Interviewer: An aspartate, the first of three in a row, marks this site on a GFA family protein from Ilumatobacter. The binder is a nanobody, numbered sequentially along its chain.

The target is: MARATNGSCLCGGVRYRVDGPLRDVLQCHCHRCQKVTGNFMAASGAPLAAITFDAESTLTWYSPADDPNVAYGFCARCGSSLFWRLVDQGDDDVHVSICAGTFDDAEGLRTTEIWFAEQAAAHTPLDPTIARSTDR

The starting design is: EVQLVESGGGVVQPGGSLRLSCVASRITIRNRSMAWYRQTPGNQRDWLATITSYGSTSYADSVKGRFTVSRDNAKNTVYLQMNSLRPEDTALYYCRDMFMGYWGQGTLVTVSS

Folding the sequences together gives this model.
Amino acid sequence: MARATNGSCLCGGVRYRVDGPLRDVLQCHCHRCQKVTGNFMAASGAPLAAITFDAESTLTWYSPADDPNVAYGFCARCGSSLFWRLVDQGDDDVHVSICAGTFDDAEGLRTTEIWFAEQAAAHTPLDPTIARSTDR
Amino acid sequence: EVQLVESGGGVVQPGGSLRLSCVASRITIRNRSMAWYRQTPGNQRDWLATITSYGSTSYADSVKGRFTVSRDNAKNTVYLQMNSLRPEDTALYYCRDMFMGYWGQGTLVTVSS
């Protein structure tokens, strides 16, 4: 039923496997996601308990000074944006956003929401058929 | 909050053995790599050993053949078996969660001669 989905950063210093279903992709166009990725964040997701790492030696986390509860995971060697999570409650029951571009095979994933469309860069066309949400 | 609590340190004669434990809470170690480091006063923490989520191990040259890292996922615990201890192994020993980089408080090992 549920398949295993493998993913990695560009250089292979972070490799992971997600067992079970992936959340549909949302596009987050907030200013932070623009800065972190250089574009917008196309995020799928899964519970942390469903993710297993077989390489994480280059994985590094950044939390903005004005919101220390938020952490962006990236590869310090190649710069790939990989993850977003909340960190204030530890790991219990946390869901991790996963940058969909880091999956080895994303067949079947669909983008179903656009978040913070009002912050989107002028150069970024937005698909009018995809639902907009102002909720965070 | 997330905690890594090391234990099992103490004073031992050269050539002796110790087994360190690191018990994790509020994280589940099953899905990530865990590592051991050590630190002497005034120095950076030195990497010693890593055990992956699948059980593969790697070691720094200075401890290879003498130290063995292992894990017990059911107890949420990582171990460091230290054999053939030398005075230069005297240090504060830390475990580390390699996913988020959390550190324990450390356990002191003294090899007296």

How do they meet?

Designer: The binder's CDR1 loop reaches that aspartate, Asp91, and a target strand around Phe53. CDR2 lies beside the strand, while CDR3 covers a hydrophobic patch including target Trp61. Every structure and binding outcome here is predicted, not measured.

Interviewer: Each trial starts from the best design so far, the template. What do M98Q and F99L do in CDR3?

Designer: Predicted affinity rises, and both replacements enter the template. Gln98 rests against target Glu56 as methionine did. Leu99 keeps the backbone hydrogen bond to target Trp61 and touches Leu48 and Phe53, but gives up phenylalanine's packing against Leu59 and Trp61. A polar amide may suit the glutamate better, though neither replacement is tested alone.

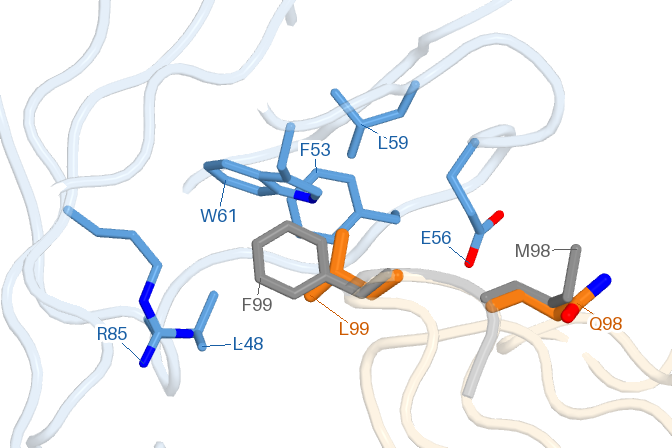
M98Q and F99L near target Phe53, Glu56 and Trp61, with old side chains gray, new ones orange and target residues blue. Here and below, any dashes link polar atoms that lie close in one sampled model; the discussion ignores those that don't recur across predictions.

Interviewer: What about R30K and R32K in CDR1, with Y54F in CDR2?

Designer: That trial comes out far behind in the prediction. In the template, Arg30 hydrogen-bonds to target Ala49's backbone, Arg32 forms a salt bridge with Asp91, and Tyr54 lies against Asp54. The variant cannot be placed reliably. Lysine may be a poor substitute for arginine's broad guanidinium group, but the lost tyrosine hydroxyl could also matter.

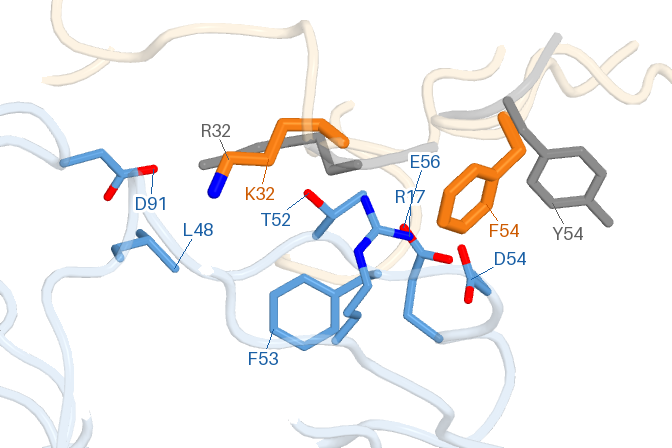
R32K and Y54F on the template's pose, with target Asp54 and Asp91.

Interviewer: And I27S alone, in CDR1?

Designer: Predicted affinity falls sharply. Ile27 leans on target Asp91, whereas the serine variant has no dependable binding position. Isoleucine's bulk may support that contact or the loop's shape.

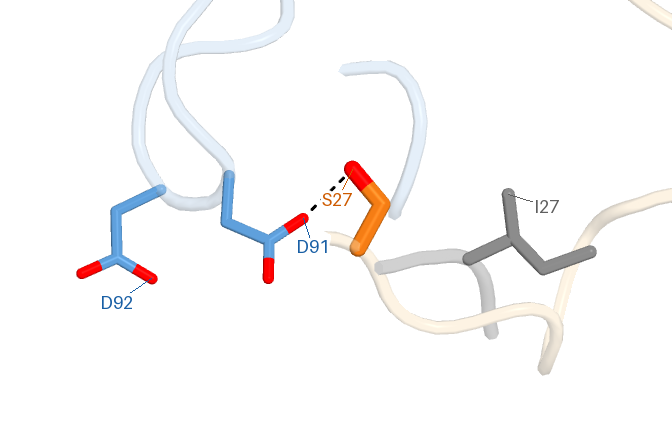
I27S beside target Asp91 and Asp92.

Interviewer: How do R26H and I27N fare?

Designer: They score far below the template in the prediction. Arg26 makes a backbone-to-backbone hydrogen bond with target Asp91, next to Ile27's contact. The new contacts are uncertain. Another polar residue at 27 may repeat serine's problem, though histidine's share is unknown.

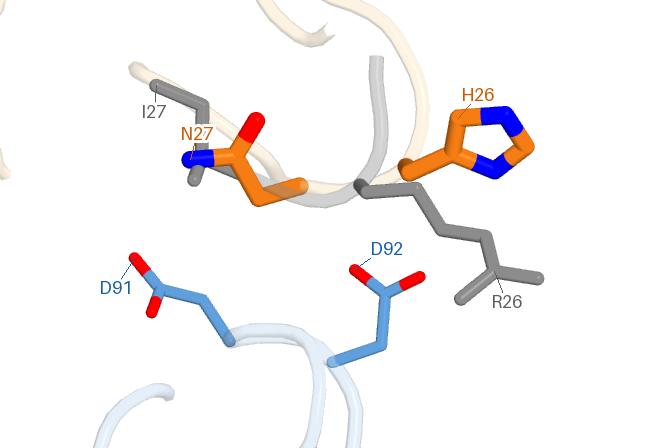
R26H and I27N on the template's pose, near target Asp91 and Asp92.

Interviewer: Suppose R26Y comes with M100L in CDR3?

Designer: The pair is predicted to impair binding greatly. It alters both the residue bonded to target Asp91 and the flexible methionine lying against target Trp61 and Arg85. Branched leucine might fit there less easily, but the complex is uncertain and either replacement could be responsible.

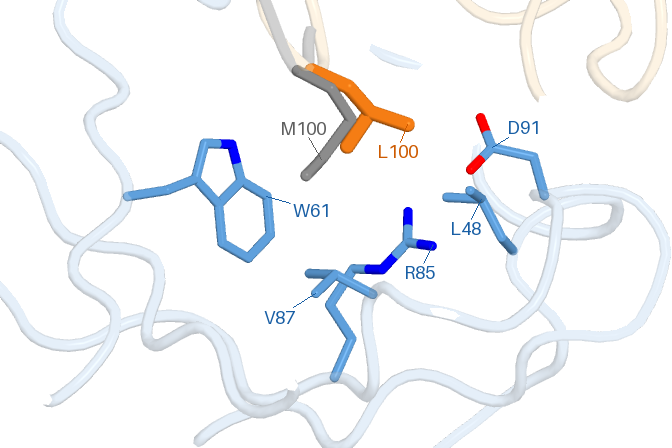
M100L on the template's pose, near target Trp61 and Arg85.

Interviewer: What does N31S do in CDR1?

Designer: Predicted affinity falls steeply. Asn31's side chain hydrogen-bonds to the backbone of target Leu48 and Ile51 and nestles against Ile51 and Thr52, while its own backbone pairs with Phe53. Serine yields no convincing arrangement, and is probably too short to reproduce the amide's bonds.

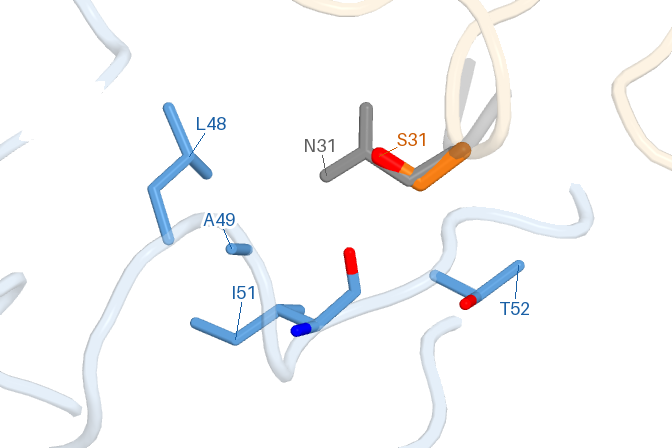
N31S on the template's pose, with target Leu48, Ile51 and Thr52.

Interviewer: And next door, R32L?

Designer: It comes out far behind in the prediction, with no trustworthy placement. Leucine cannot form Arg32's salt bridge to target Asp91. That suggests the pairing matters, although the earlier lysine variant kept the charge and still fell, alongside its other replacements.

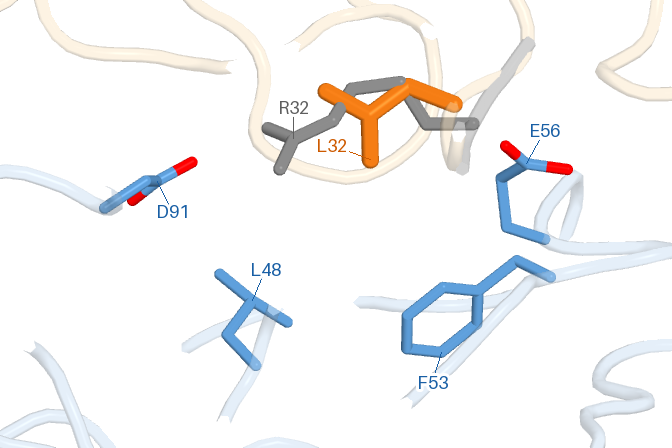
R32L on the template's pose, with target Glu56 and Asp91.

Interviewer: Back in CDR3, what about L99Y?

Designer: Predicted binding is greatly impaired. Leu99 fits against target Leu48 and Phe53, while tyrosine's contacts are unresolved. The starting phenylalanine was accommodated here, so the likelier difficulty is the added hydroxyl entering a hydrophobic patch.

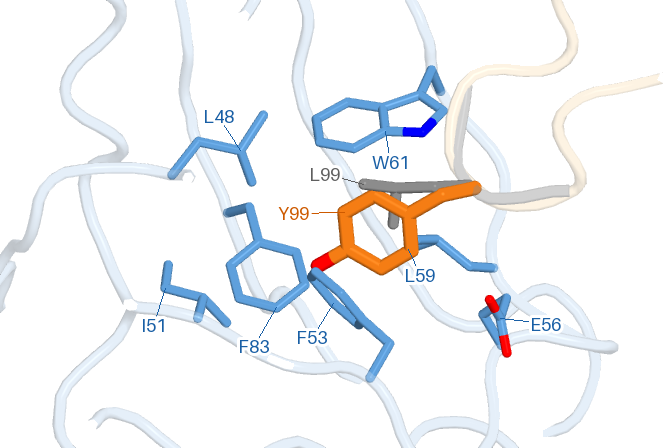
L99Y on the template's pose, among target Leu48, Phe53, Leu59 and Trp61.

Interviewer: And L99S with Y102I, in the same loop?

Designer: Predicted affinity falls a long way, and no clear complex emerges. Serine offers little to replace leucine's hydrophobic contact with target Leu48 and Phe53. Tyr102 only grazes target Arg85, but its loss may contribute too.

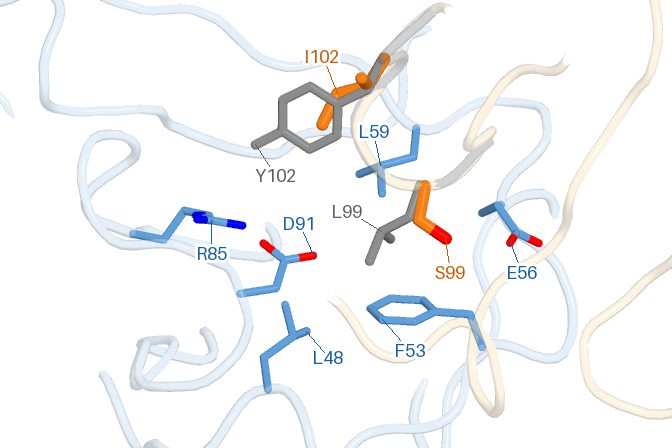
L99S and Y102I on the template's pose, with target Leu48, Phe53 and Arg85.

Interviewer: What happens with Y102V by itself?

Designer: It scores far below the template in the prediction, without a reliable placement. The faint contact with target Arg85 doesn't explain so large an effect. Perhaps the tyrosine helps hold CDR3 in shape.

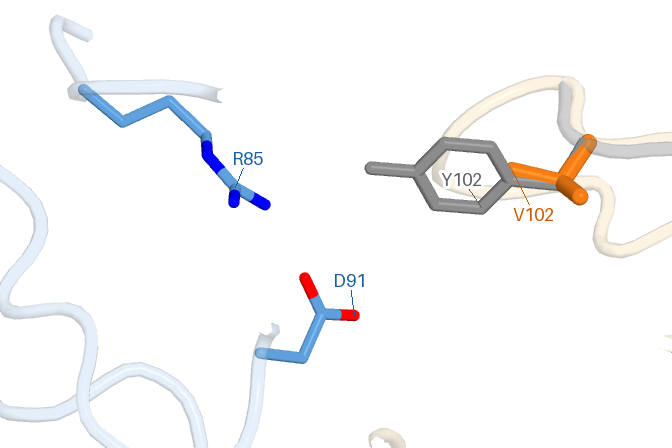
Y102V on the template's pose, with target Arg85 and Asp91.

Interviewer: How about Y54N in CDR2?

Designer: It comes out ahead in the prediction and joins Gln98 and Leu99 in the template. Tyr54 lay against target Asp54, whereas Asn54 has no lasting partner. A small polar residue may be easier to accommodate beside that carboxylate, but no new contact explains the gain.

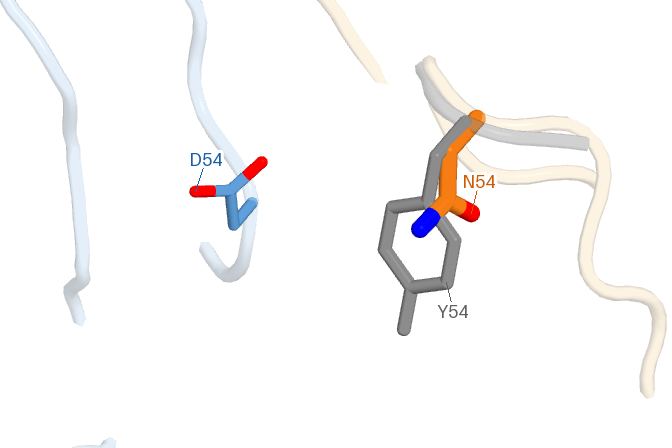
Y54N beside target Asp54.

Interviewer: What about R30W, S53Y and L99K, one in each loop?

Designer: Predicted affinity falls heavily. In the template, Arg30 brushes target Ala49, Ser53 hydrogen-bonds to Phe53's backbone, and Leu99 touches Phe53 and bonds to Trp61. The variant's position is unsettled. The large rings could crowd the interface, and lysine would bring charge to a hydrophobic patch, but these effects cannot be separated.

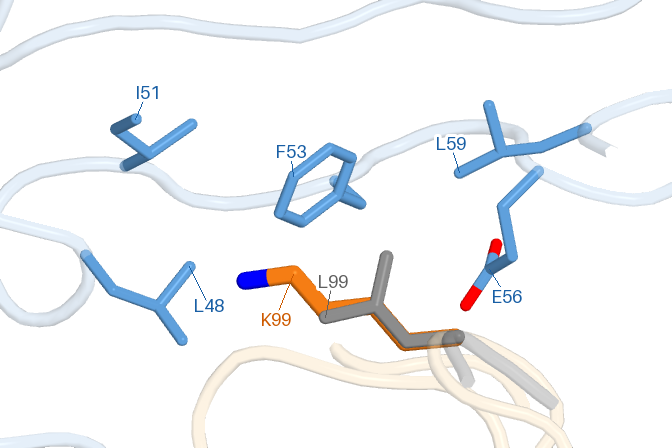
L99K on the template's pose, near target Leu48, Phe53 and Leu59.

Interviewer: And N31Y, Q98L and Y102V together?

Designer: They land far behind in the prediction, with no credible fit. Tyrosine removes Asn31's amide, which bonds to target Leu48 and Ile51, and leucine replaces a glutamine that skims target Glu56. Tyr102 has no persistent target contact here, yet Y102V was damaging alone, so N31Y cannot simply take the blame.

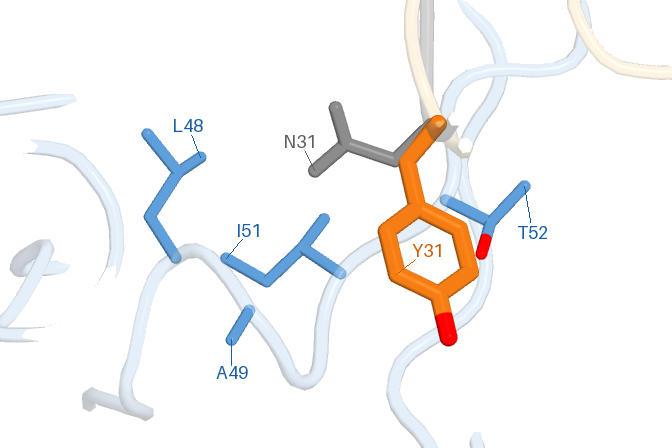
N31Y on the template's pose, near target Leu48 and Ile51.

Interviewer: What does T52S do in the binder's CDR2?

Designer: Predicted affinity is about unchanged, so the template stays. Neither threonine nor serine holds a contact with the target, suggesting the methyl group is dispensable. Elsewhere, Gln98 settles against target Glu56.

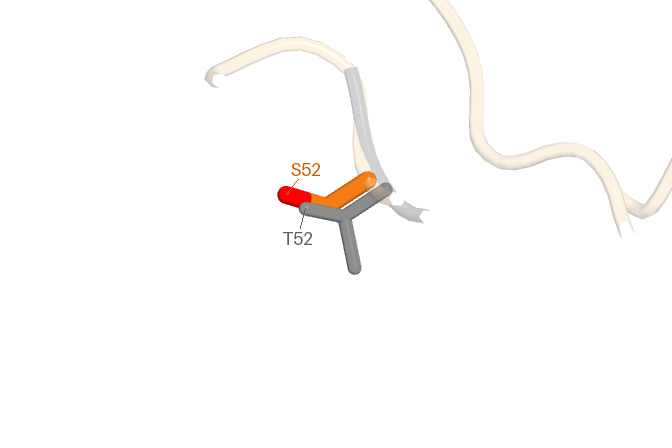
T52S, with no target residue close enough to be drawn.

Interviewer: And T52S combined with S56D in CDR2 and T28I in CDR1?

Designer: That trial is predicted to improve binding, and all three replacements are kept. Thr28 only brushed target Asp91 and Asp92. Ile28 fits against Ala49 and Asp91, and its backbone hydrogen-bonds to Asp91. Binder Arg26 gains contact with Gly90 and salt bridges to Asp92 and Asp93, while Ile27 loses its contact with Asp91. Binder positions 52 and 56 make no stable target contacts before or after. Isoleucine plausibly reseats CDR1 against the acidic stretch, although a contribution from the other replacements cannot be excluded.

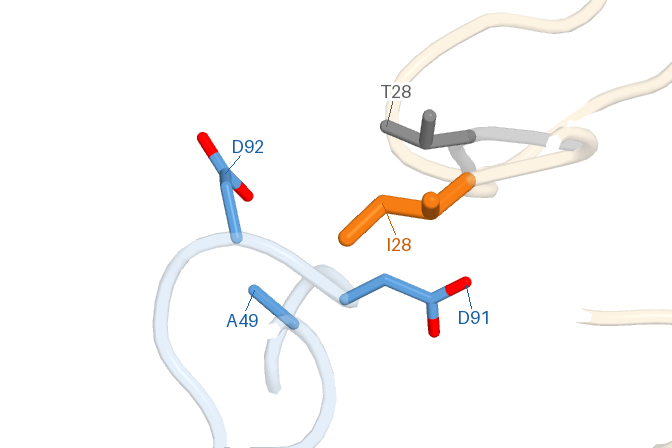
T28I with target Ala49, Asp91 and Asp92.

Interviewer: Which design is best overall?

Designer: This one, which carries T28I, T52S, Y54N, S56D, M98Q and F99L. It scores far above the start in the prediction, and its interface is modelled with confidence.

Its sequence is: EVQLVESGGGVVQPGGSLRLSCVASRIIIRNRSMAWYRQTPGNQRDWLATISSNGDTSYADSVKGRFTVSRDNAKNTVYLQMNSLRPEDTALYYCRDQLMGYWGQGTLVTVSS

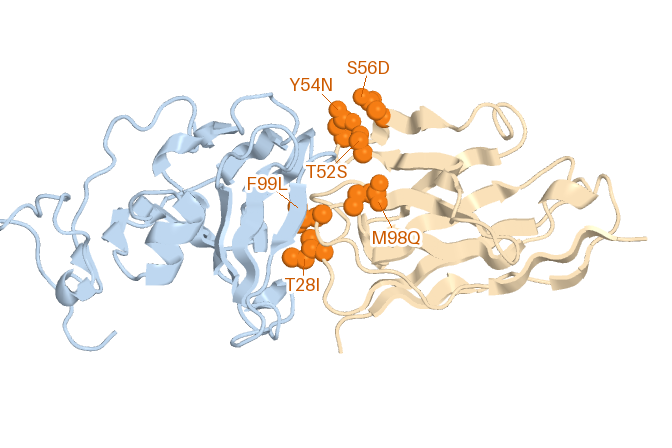
The final complex, with the target pale blue, the binder pale orange and side chains that differ from the start as orange spheres.

Interviewer: So what does this target want from a binder?

Designer: The predictions favor arginines at binder positions 26 and 32 facing the target's Asp91 to Asp93, with isoleucine at 28 against Ala49 and Asp91. Along the target's strand, they favor compact hydrogen-bonding residues: Asn31 and Ser53 for its backbone, and the untested Ser33 for nearby Glu56. In CDR3, they favor Gln98 beside Glu56, with hydrophobic Leu99 and Met100 over the target's Phe53, Leu59 and Trp61. At binder position 54, asparagine is preferred to tyrosine.

They argue against shortening Asn31, making position 32 hydrophobic, or putting a hydroxyl or charge at 99. They also favor keeping the binder's Ile27 and Tyr102. Neither holds a steady target contact in the final model, yet replacing either alone sharply lowered predicted affinity in an earlier template.